# Designing a minibinder against a YopX domain protein

The target was a YopX protein domain-containing protein from Bacillales.

Target sequence: MRTIEFRGRHVETGEWVYGSLLDGDIIVSGPVDVDEEYIGLSEWCSVDPKTIGQYIGLRDKNGKEIYEGDIIKITFDTNFAEKPFYFGKVVYGAESGYPAFDLDPWIDCEMNALGWLKSESDESVVSYEVIGNFYENPDILANQT

Starting binder: RESKIEIIIKVIRKIQELLDSGELKSGKLQKLKIGGYDVWVTPDESSKNSKVFRASLYIKLPN

Modelled complex:
Amino acid sequence: MRTIEFRGRHVETGEWVYGSLLDGDIIVSGPVDVDEEYIGLSEWCSVDPKTIGQYIGLRDKNGKEIYEGDIIKITFDTNFAEKPFYFGKVVYGAESGYPAFDLDPWIDCEMNALGWLKSESDESVVSYEVIGNFYENPDILANQT
Amino acid sequence: RESKIEIIIKVIRKIQELLDSGELKSGKLQKLKIGGYDVWVTPDESSKNSKVFRASLYIKLPN
Repeated sequence: MRTIEFRGRHVETGEWVYGSLLDGDIIVSGPVDVDEEYIGLSEWCSVDPKTIGQYIGLRDKNGKEIYEGDIIKITFDTNFAEKPFYFGKVVYGAESGYPAFDLDPWIDCEMNALGWLKSESDESVVSYEVIGNFYENPDILANQT
Repeated sequence: RESKIEIIIKVIRKIQELLDSGELKSGKLQKLKIGGYDVWVTPDESSKNSKVFRASLYIKLPN
């Protein structure tokens, strides 16, 4: 299981590319083979640095990996919560001196929001799912009231 | 001594430059010397977009 992975949008096609990040703008998406005699590569490309995001270590209800820049929808049990849904963007370093992945806008919970989801300690949370990302869906959060 | 990461970055940057200039052709095995390293590359151009590099790339490390 890979615990560190990046994505970015291909500079020409706009398609998402996933893999290891090099030099701030190259993603190696294919196998890398390294030994004492040679280095072998098979797939890499340039990505738009503004779209680069890291896998945060969580999958949504559909098994989809959640990345920095994704927009997630949290569904609540209305017997336990006032509102049925929350919509937020996955960000890094929500506040100075707190280097962790978090959600924006702020959500009222007992800990860092993504730590809170990962703990599975809140019975009011039914599910969470990726519904888009800020690069393909820049207006998605503005459409929420 | 250069790290393997530094070697990879240098080689990839030069290959991109040579493809952009037309000096390197897709679909052919080509031997190059880049930064003192022997490099064999066969760029794949099966997609509509020539900037998506699927390539057989082999970099020979010195002893």

All structures and binding effects described here were computed, not measured.

## The helix and the central strand

The first step modeled p.Ile7Met, which appeared to impair binding. In the binder's helix, Ile7 had only grazed target Ile39, whereas methionine packed against it. Binder Trp40 gained contact with target Tyr38, but binder Ile59 lost its packing on Ile39, suggesting that the longer side chain displaced an existing contact.

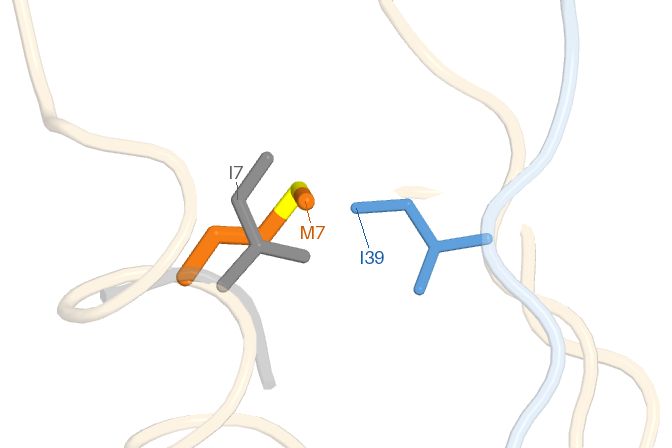
The p.Ile7Met replacement beside target Ile39, with the old side chain in gray, the new one in orange and target residues in blue. In every panel, a dashed line is a polar contact in that particular model; the discussion ignores those that don't recur across predictions.

For p.Ala55Gly, the computed verdict was an improved binder. This position in the binder's third strand kept its backbone hydrogen bond to target Ser42 but gave up its packing on Trp44. Binder Ile15 now reached Trp44, Phe53 packed on Ser42 and Lys51 formed a backbone bond with Ser46, although Val52 left target His10. Removing the methyl group may have let the surfaces settle closer. This variant became the parent.

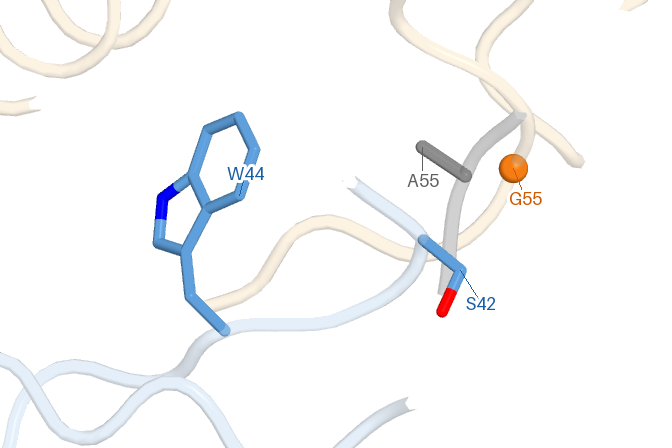
The p.Ala55Gly replacement with target Ser42 and Trp44.

The next step, p.Glu2Leu/p.Phe53Leu, was predicted to hurt binding severely. Binder position 2 made no lasting target contact in either form. In the strand, Leu53 still touched target Trp44 but lost the backbone bond to it and the packing on Ser42. Binder helix residues Ile5, Ile12 and Ile15 also lost hydrophobic contacts.

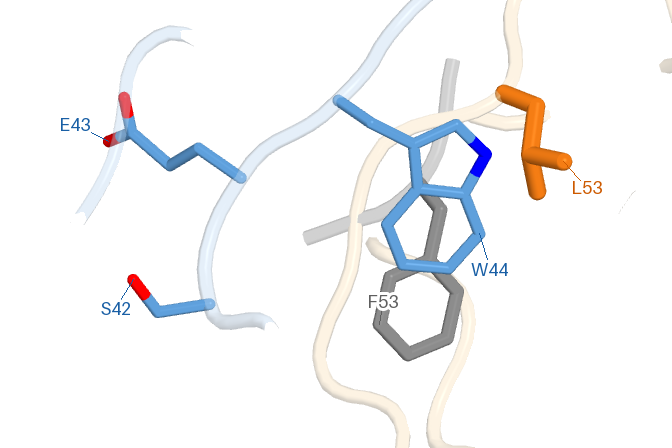
Binder p.Phe53Leu with target Ser42, Glu43 and Trp44.

When p.Phe53Leu was applied alone, modeled binding again weakened greatly, so this replacement sufficed for a large loss. The same strand contacts disappeared, and binder Ile5 and Ile12 again left target Leu22 and Leu41. A short, branched side chain may have supported the strand and helix less well than the aromatic ring. Phe53 was retained.

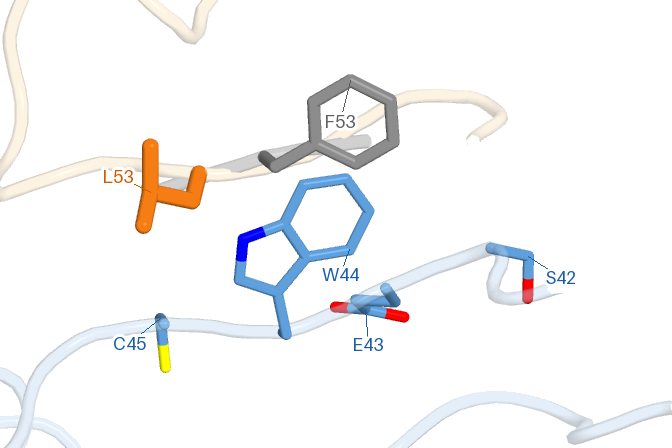
The p.Phe53Leu replacement with target Ser42, Glu43, Trp44 and Cys45.

Modeling of p.Ile5Ala left binding essentially unaffected. The shortened helix residue no longer reached target Leu22, while binder Ile12 gained packing on target Ile26. The Leu22 contact thus seemed dispensable, though the parent was kept.

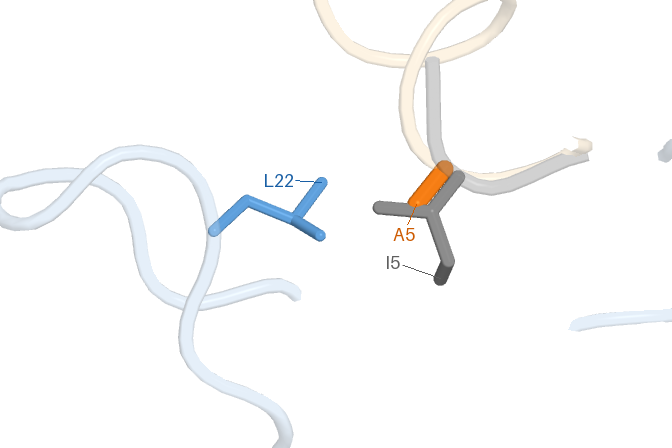
The p.Ile5Ala replacement beside target Leu22.

For p.Lys51Tyr/p.Gly55Tyr, the predicted verdict was a greatly impaired binder. In the binder's loop, Tyr51 kept contact with target Glu12 but lost Val11 and the backbone bond to Ser46. Tyr55 merely brushed target Leu41 and Ser42, and its backbone bond to Ser42 was gone. Added bulk probably disrupted strand pairing, but neither tyrosine was tested alone.

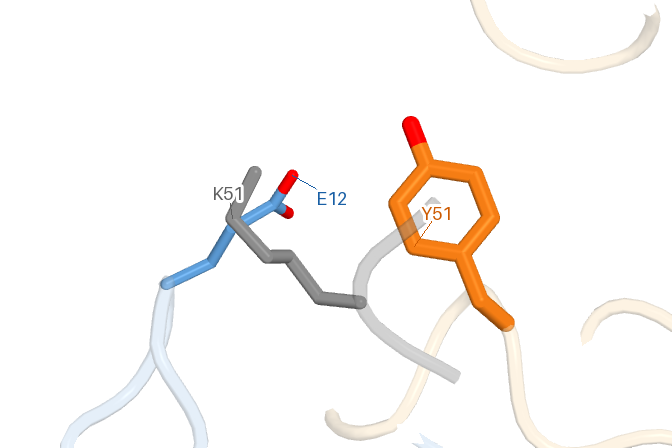
Binder p.Lys51Tyr near target Glu12, with the old binder overlaid on the new pose.

## The loop and its neighboring contacts

The pair p.Ser47Val/p.Val52Ser was predicted to help binding. Binder loop position 47 had no persistent target contact before or after. At the start of the strand, Ser52 exchanged valine's packing on target Cys45 for a hydrogen bond to His10. Binder Lys51 also bonded to His10 through its backbone, and Gln16 bonded to target Ser46 as Ser50 let go of it. A small hydroxyl plausibly suited this polar patch, although the replacements were not separated. Both passed into the new parent.

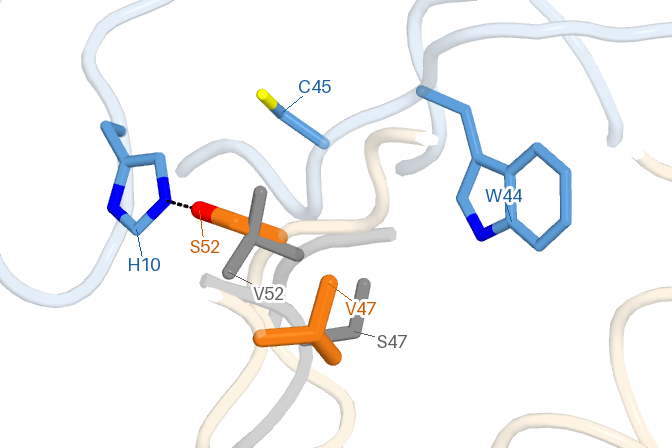
The p.Ser47Val/p.Val52Ser replacements with target His10, Trp44 and Cys45.

With p.Ile12Tyr applied, binding was expected to weaken. Ile12 had packed from the binder's helix onto target Leu41 and Trp44. Tyrosine instead lay against Leu22 and Ile26 and hydrogen-bonded to Asp23, while binder Arg13 lost packing and Gln16 lost its bond to Ser46. The ring apparently fitted poorly where isoleucine had sat, and its new contacts did not compensate.

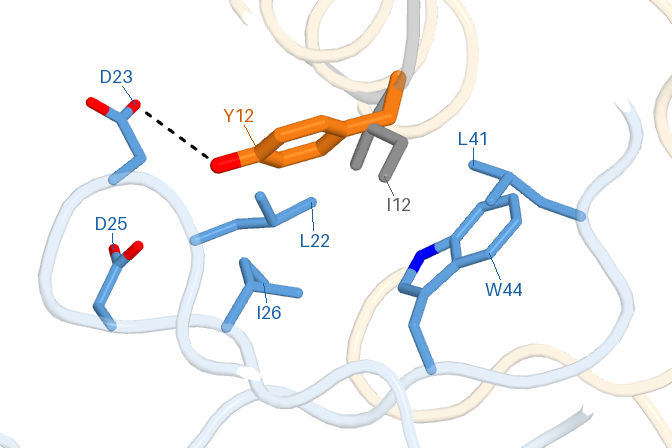
The p.Ile12Tyr replacement with target Leu22, Asp23, Asp25, Ile26, Leu41 and Trp44.

The model of p.Leu61Ile showed about the same binding as the parent. Just beyond the binder's strand, either isomer formed a backbone bond with target Glu37 and packed on Glu37, Tyr38 and Ile39. Leucine was kept.

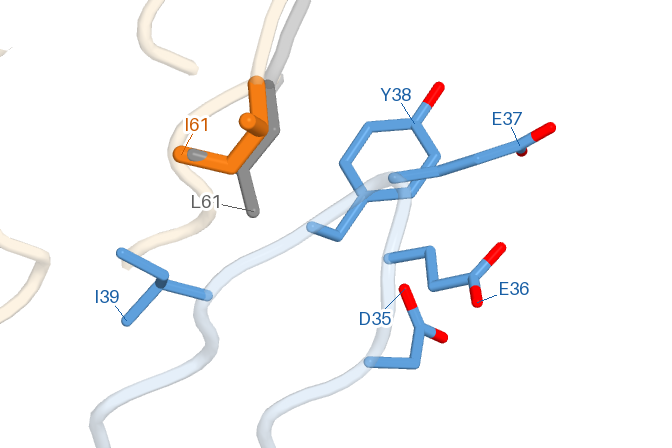
The p.Leu61Ile replacement with target Asp35, Glu36, Glu37, Tyr38 and Ile39.

For p.Arg54Thr/p.Gly55Thr, the computed verdict was a much poorer binder. Thr54 touched target Glu43 but could not reproduce arginine's salt bridge. Thr55 packed on target Trp44 but lacked the backbone bond to Ser42, and binder Lys51 lost its backbone bond to Ser46. Either the lost charge or crowding at position 55 could have been responsible.

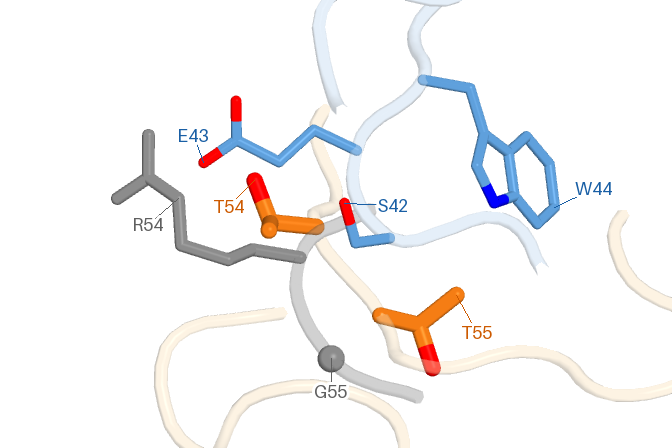
The p.Arg54Thr/p.Gly55Thr replacements with target Ser42, Glu43 and Trp44.

The charge reversal p.Lys51Glu made little difference to predicted binding and was not adopted. It placed a like charge near target Glu12, which lost its hydrogen bond with binder Asn49. The backbone bonds from position 51 to target His10 and Ser46 survived, suggesting that they mattered more than the charge.

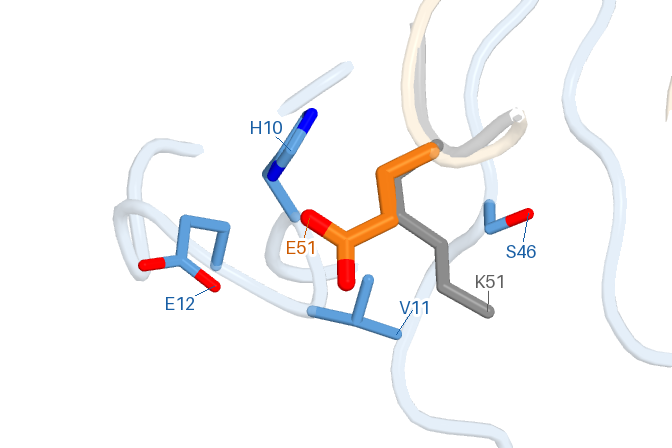
The p.Lys51Glu replacement with target His10, Val11, Glu12 and Ser46.

## Along the paired strand

When p.Tyr58Leu was applied, modeled binding persisted largely unchanged. Binder Tyr58 had rested on target Gly40, whereas leucine packed on Tyr38, apparently an even exchange. The parent was kept.

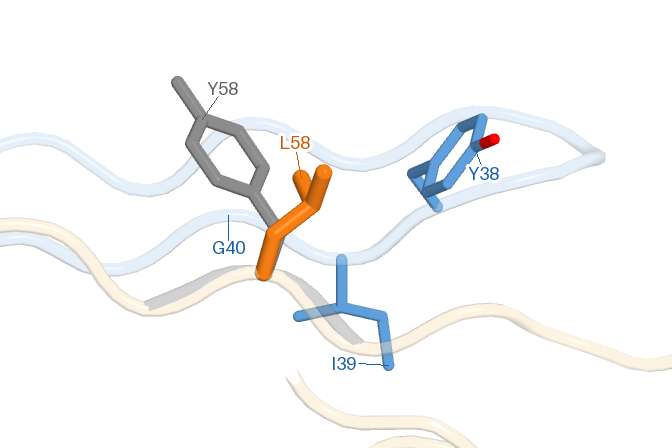
The p.Tyr58Leu replacement with target Tyr38, Ile39 and Gly40.

Modeling of p.Tyr58Glu likewise left binding about the same. Glutamate gave up the contact with target Gly40 and only skimmed Tyr38 and Ile39, implying that packing from this binder position contributed little. It was not carried forward.

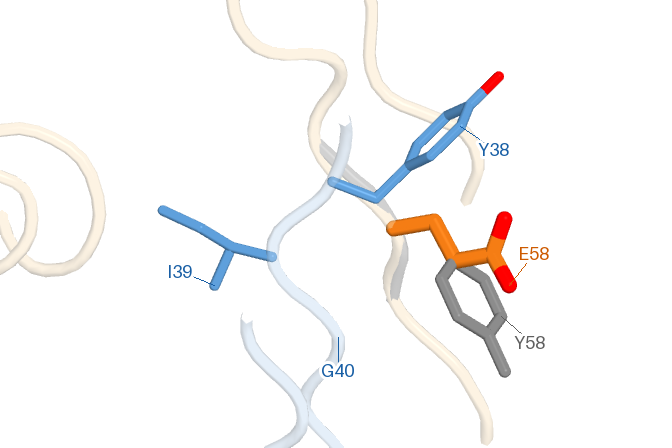
The p.Tyr58Glu replacement with target Tyr38, Ile39 and Gly40.

For p.Ile59Glu, the predicted verdict was an equivalent binder, and isoleucine stayed. Glutamate preserved both the backbone bond and the packing with target Ile39, presumably using the nonpolar stem of its side chain for the latter.

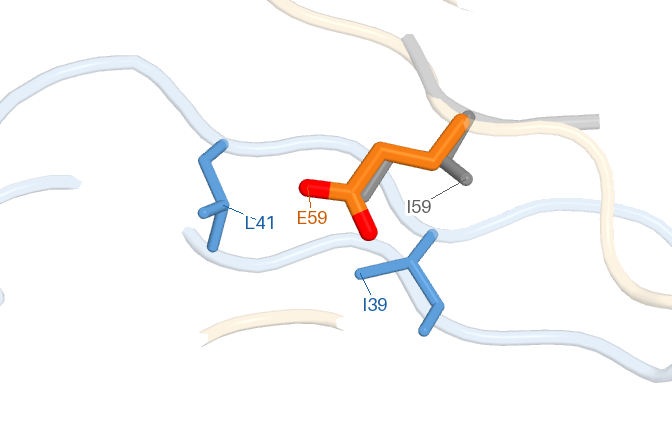
The p.Ile59Glu replacement with target Ile39 and Leu41.

The next step, p.Phe53Met, did not appreciably change computed binding. Methionine lost the packing on target Ser42 but retained both packing and backbone bonding with Trp44, and binder Arg54 gained packing on Glu43. An aromatic ring was therefore not essential in this parent, perhaps because a flexible chain could adapt where leucine had not. Phe53 remained.

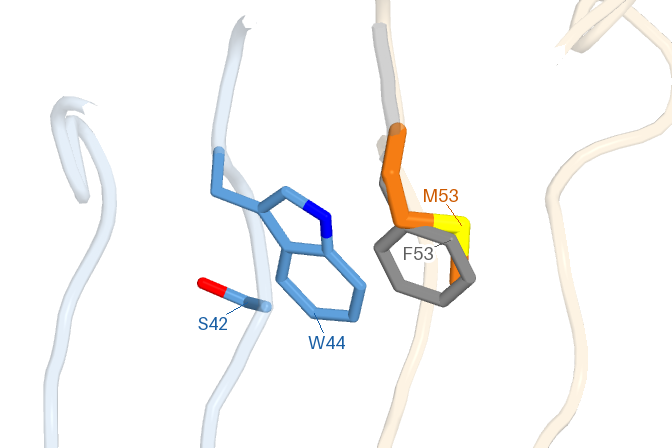
The p.Phe53Met replacement with target Ser42 and Trp44.

With p.Tyr58Met applied, binding was expected to hold steady. Like leucine at this binder position, methionine traded target Gly40 for Tyr38, another sign of a permissive site. The parent was unchanged.

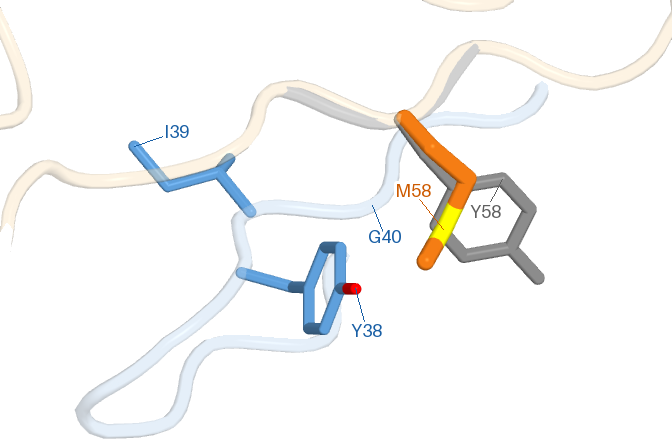
The p.Tyr58Met replacement with target Tyr38, Ile39 and Gly40.

## The helix face and target Trp44

The model of p.Arg13Phe/p.Ile15Val appeared to bind about as well as the parent, which was retained. In the binder's helix, Phe13 kept the packing on target Asp23 and Ile26 but lost the salt bridges to Asp23 and Asp25. Val15 still reached target Trp44. The salt bridges seemed dispensable, at least in this combination.

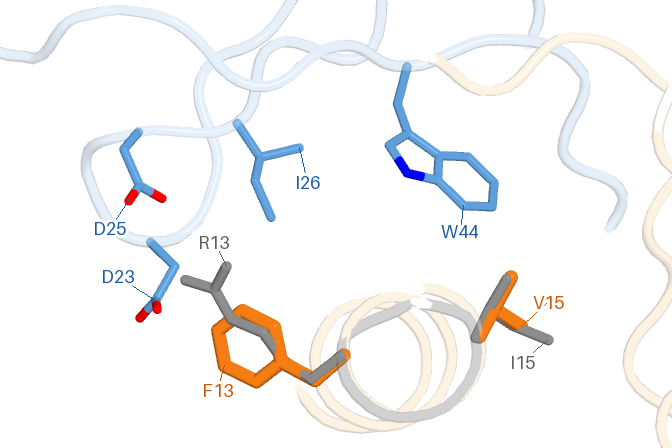
The p.Arg13Phe/p.Ile15Val replacements with target Asp23, Asp25, Ile26 and Trp44.

For p.Ile5Leu/p.Phe53Leu, the computed verdict was an impaired binder. Leu5 still packed on target Leu22, and Leu53 this time kept its backbone bond to Trp44, losing only the Ser42 contact. Methionine had lost that contact without penalty, so the contacts did not explain the decline. Earlier steps made Leu53 the likelier cause.

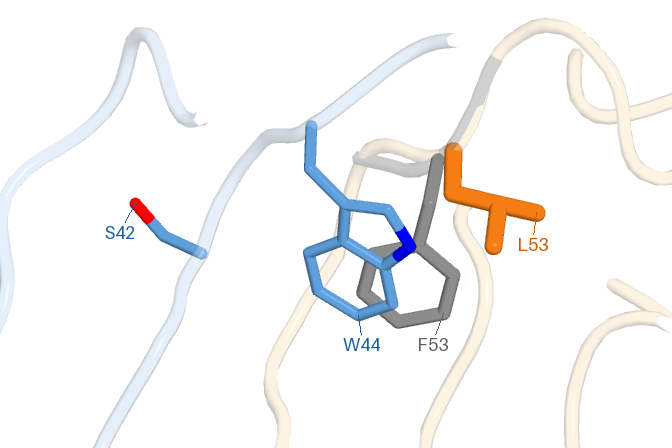
Binder p.Phe53Leu with target Ser42 and Trp44.

The replacement p.Gln16His was predicted to leave binding much as it was and was not adopted. Histidine exchanged the helix's hydrogen bond to target Ser46 for one to Trp44 and packed on Ile26. Binder Ser50 regained its bond to Ser46, while Arg13 left Ile26, so gains and losses may have balanced.

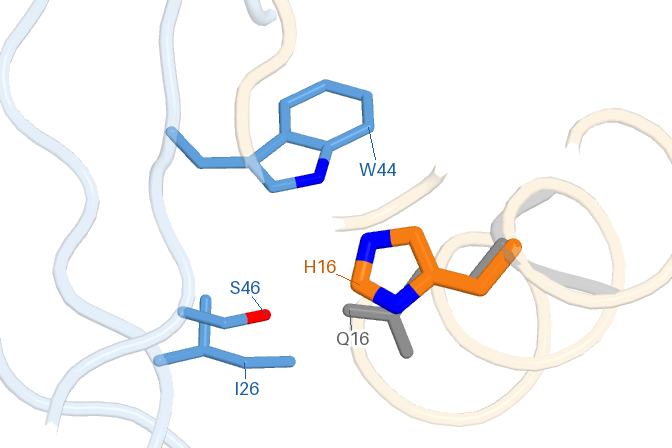
The p.Gln16His replacement with target Ile26, Trp44 and Ser46.

## The interface as a whole

The best design carried p.Ser47Val/p.Val52Ser/p.Ala55Gly. It was predicted to bind far better than the starting binder, with a confidently modeled interface.

Final binder: RESKIEIIIKVIRKIQELLDSGELKSGKLQKLKIGGYDVWVTPDESVKNSKSFRGSLYIKLPN

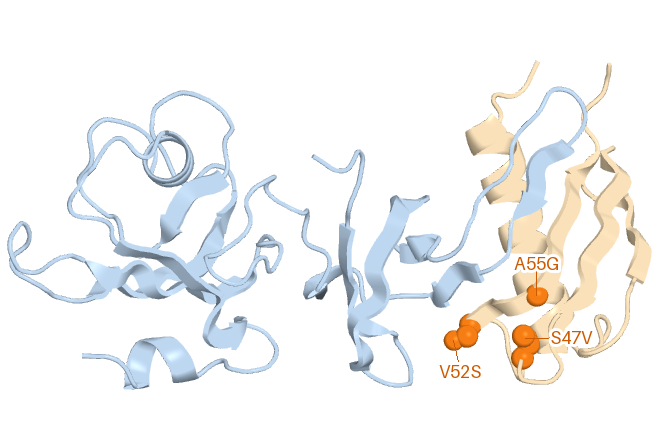
The final complex, with the target in pale blue, the binder in pale orange and side chains that differ from the start as orange spheres.

The predictions favored a binder that paired its backbone with the target's strand and flanking loops, through binder positions 51, 53, 55, 57, 59 and 61 against target Ser46, Trp44, Ser42, Leu41, Ile39 and Glu37. Glycine was preferred to alanine at binder position 55, and phenylalanine or methionine suited position 53. Aliphatic side chains at 12, 15 and 57 covered the hydrophobic patch formed by target Leu41 and Trp44. Serine at 52, introduced together with Val47, supplied a hydrogen bond to target His10, and Arg54 complemented target Glu43, although neither was tested alone.

Binder positions 5, 13, 16, 58, 59 and 61 tolerated the alternatives tried in otherwise neutral variants, as did position 51 with glutamate. The predictions argued against leucine at 53, tyrosine at 12 and methionine at 7, and against the paired replacements that put tyrosine or threonine at 55 and broke the backbone bond to target Ser42.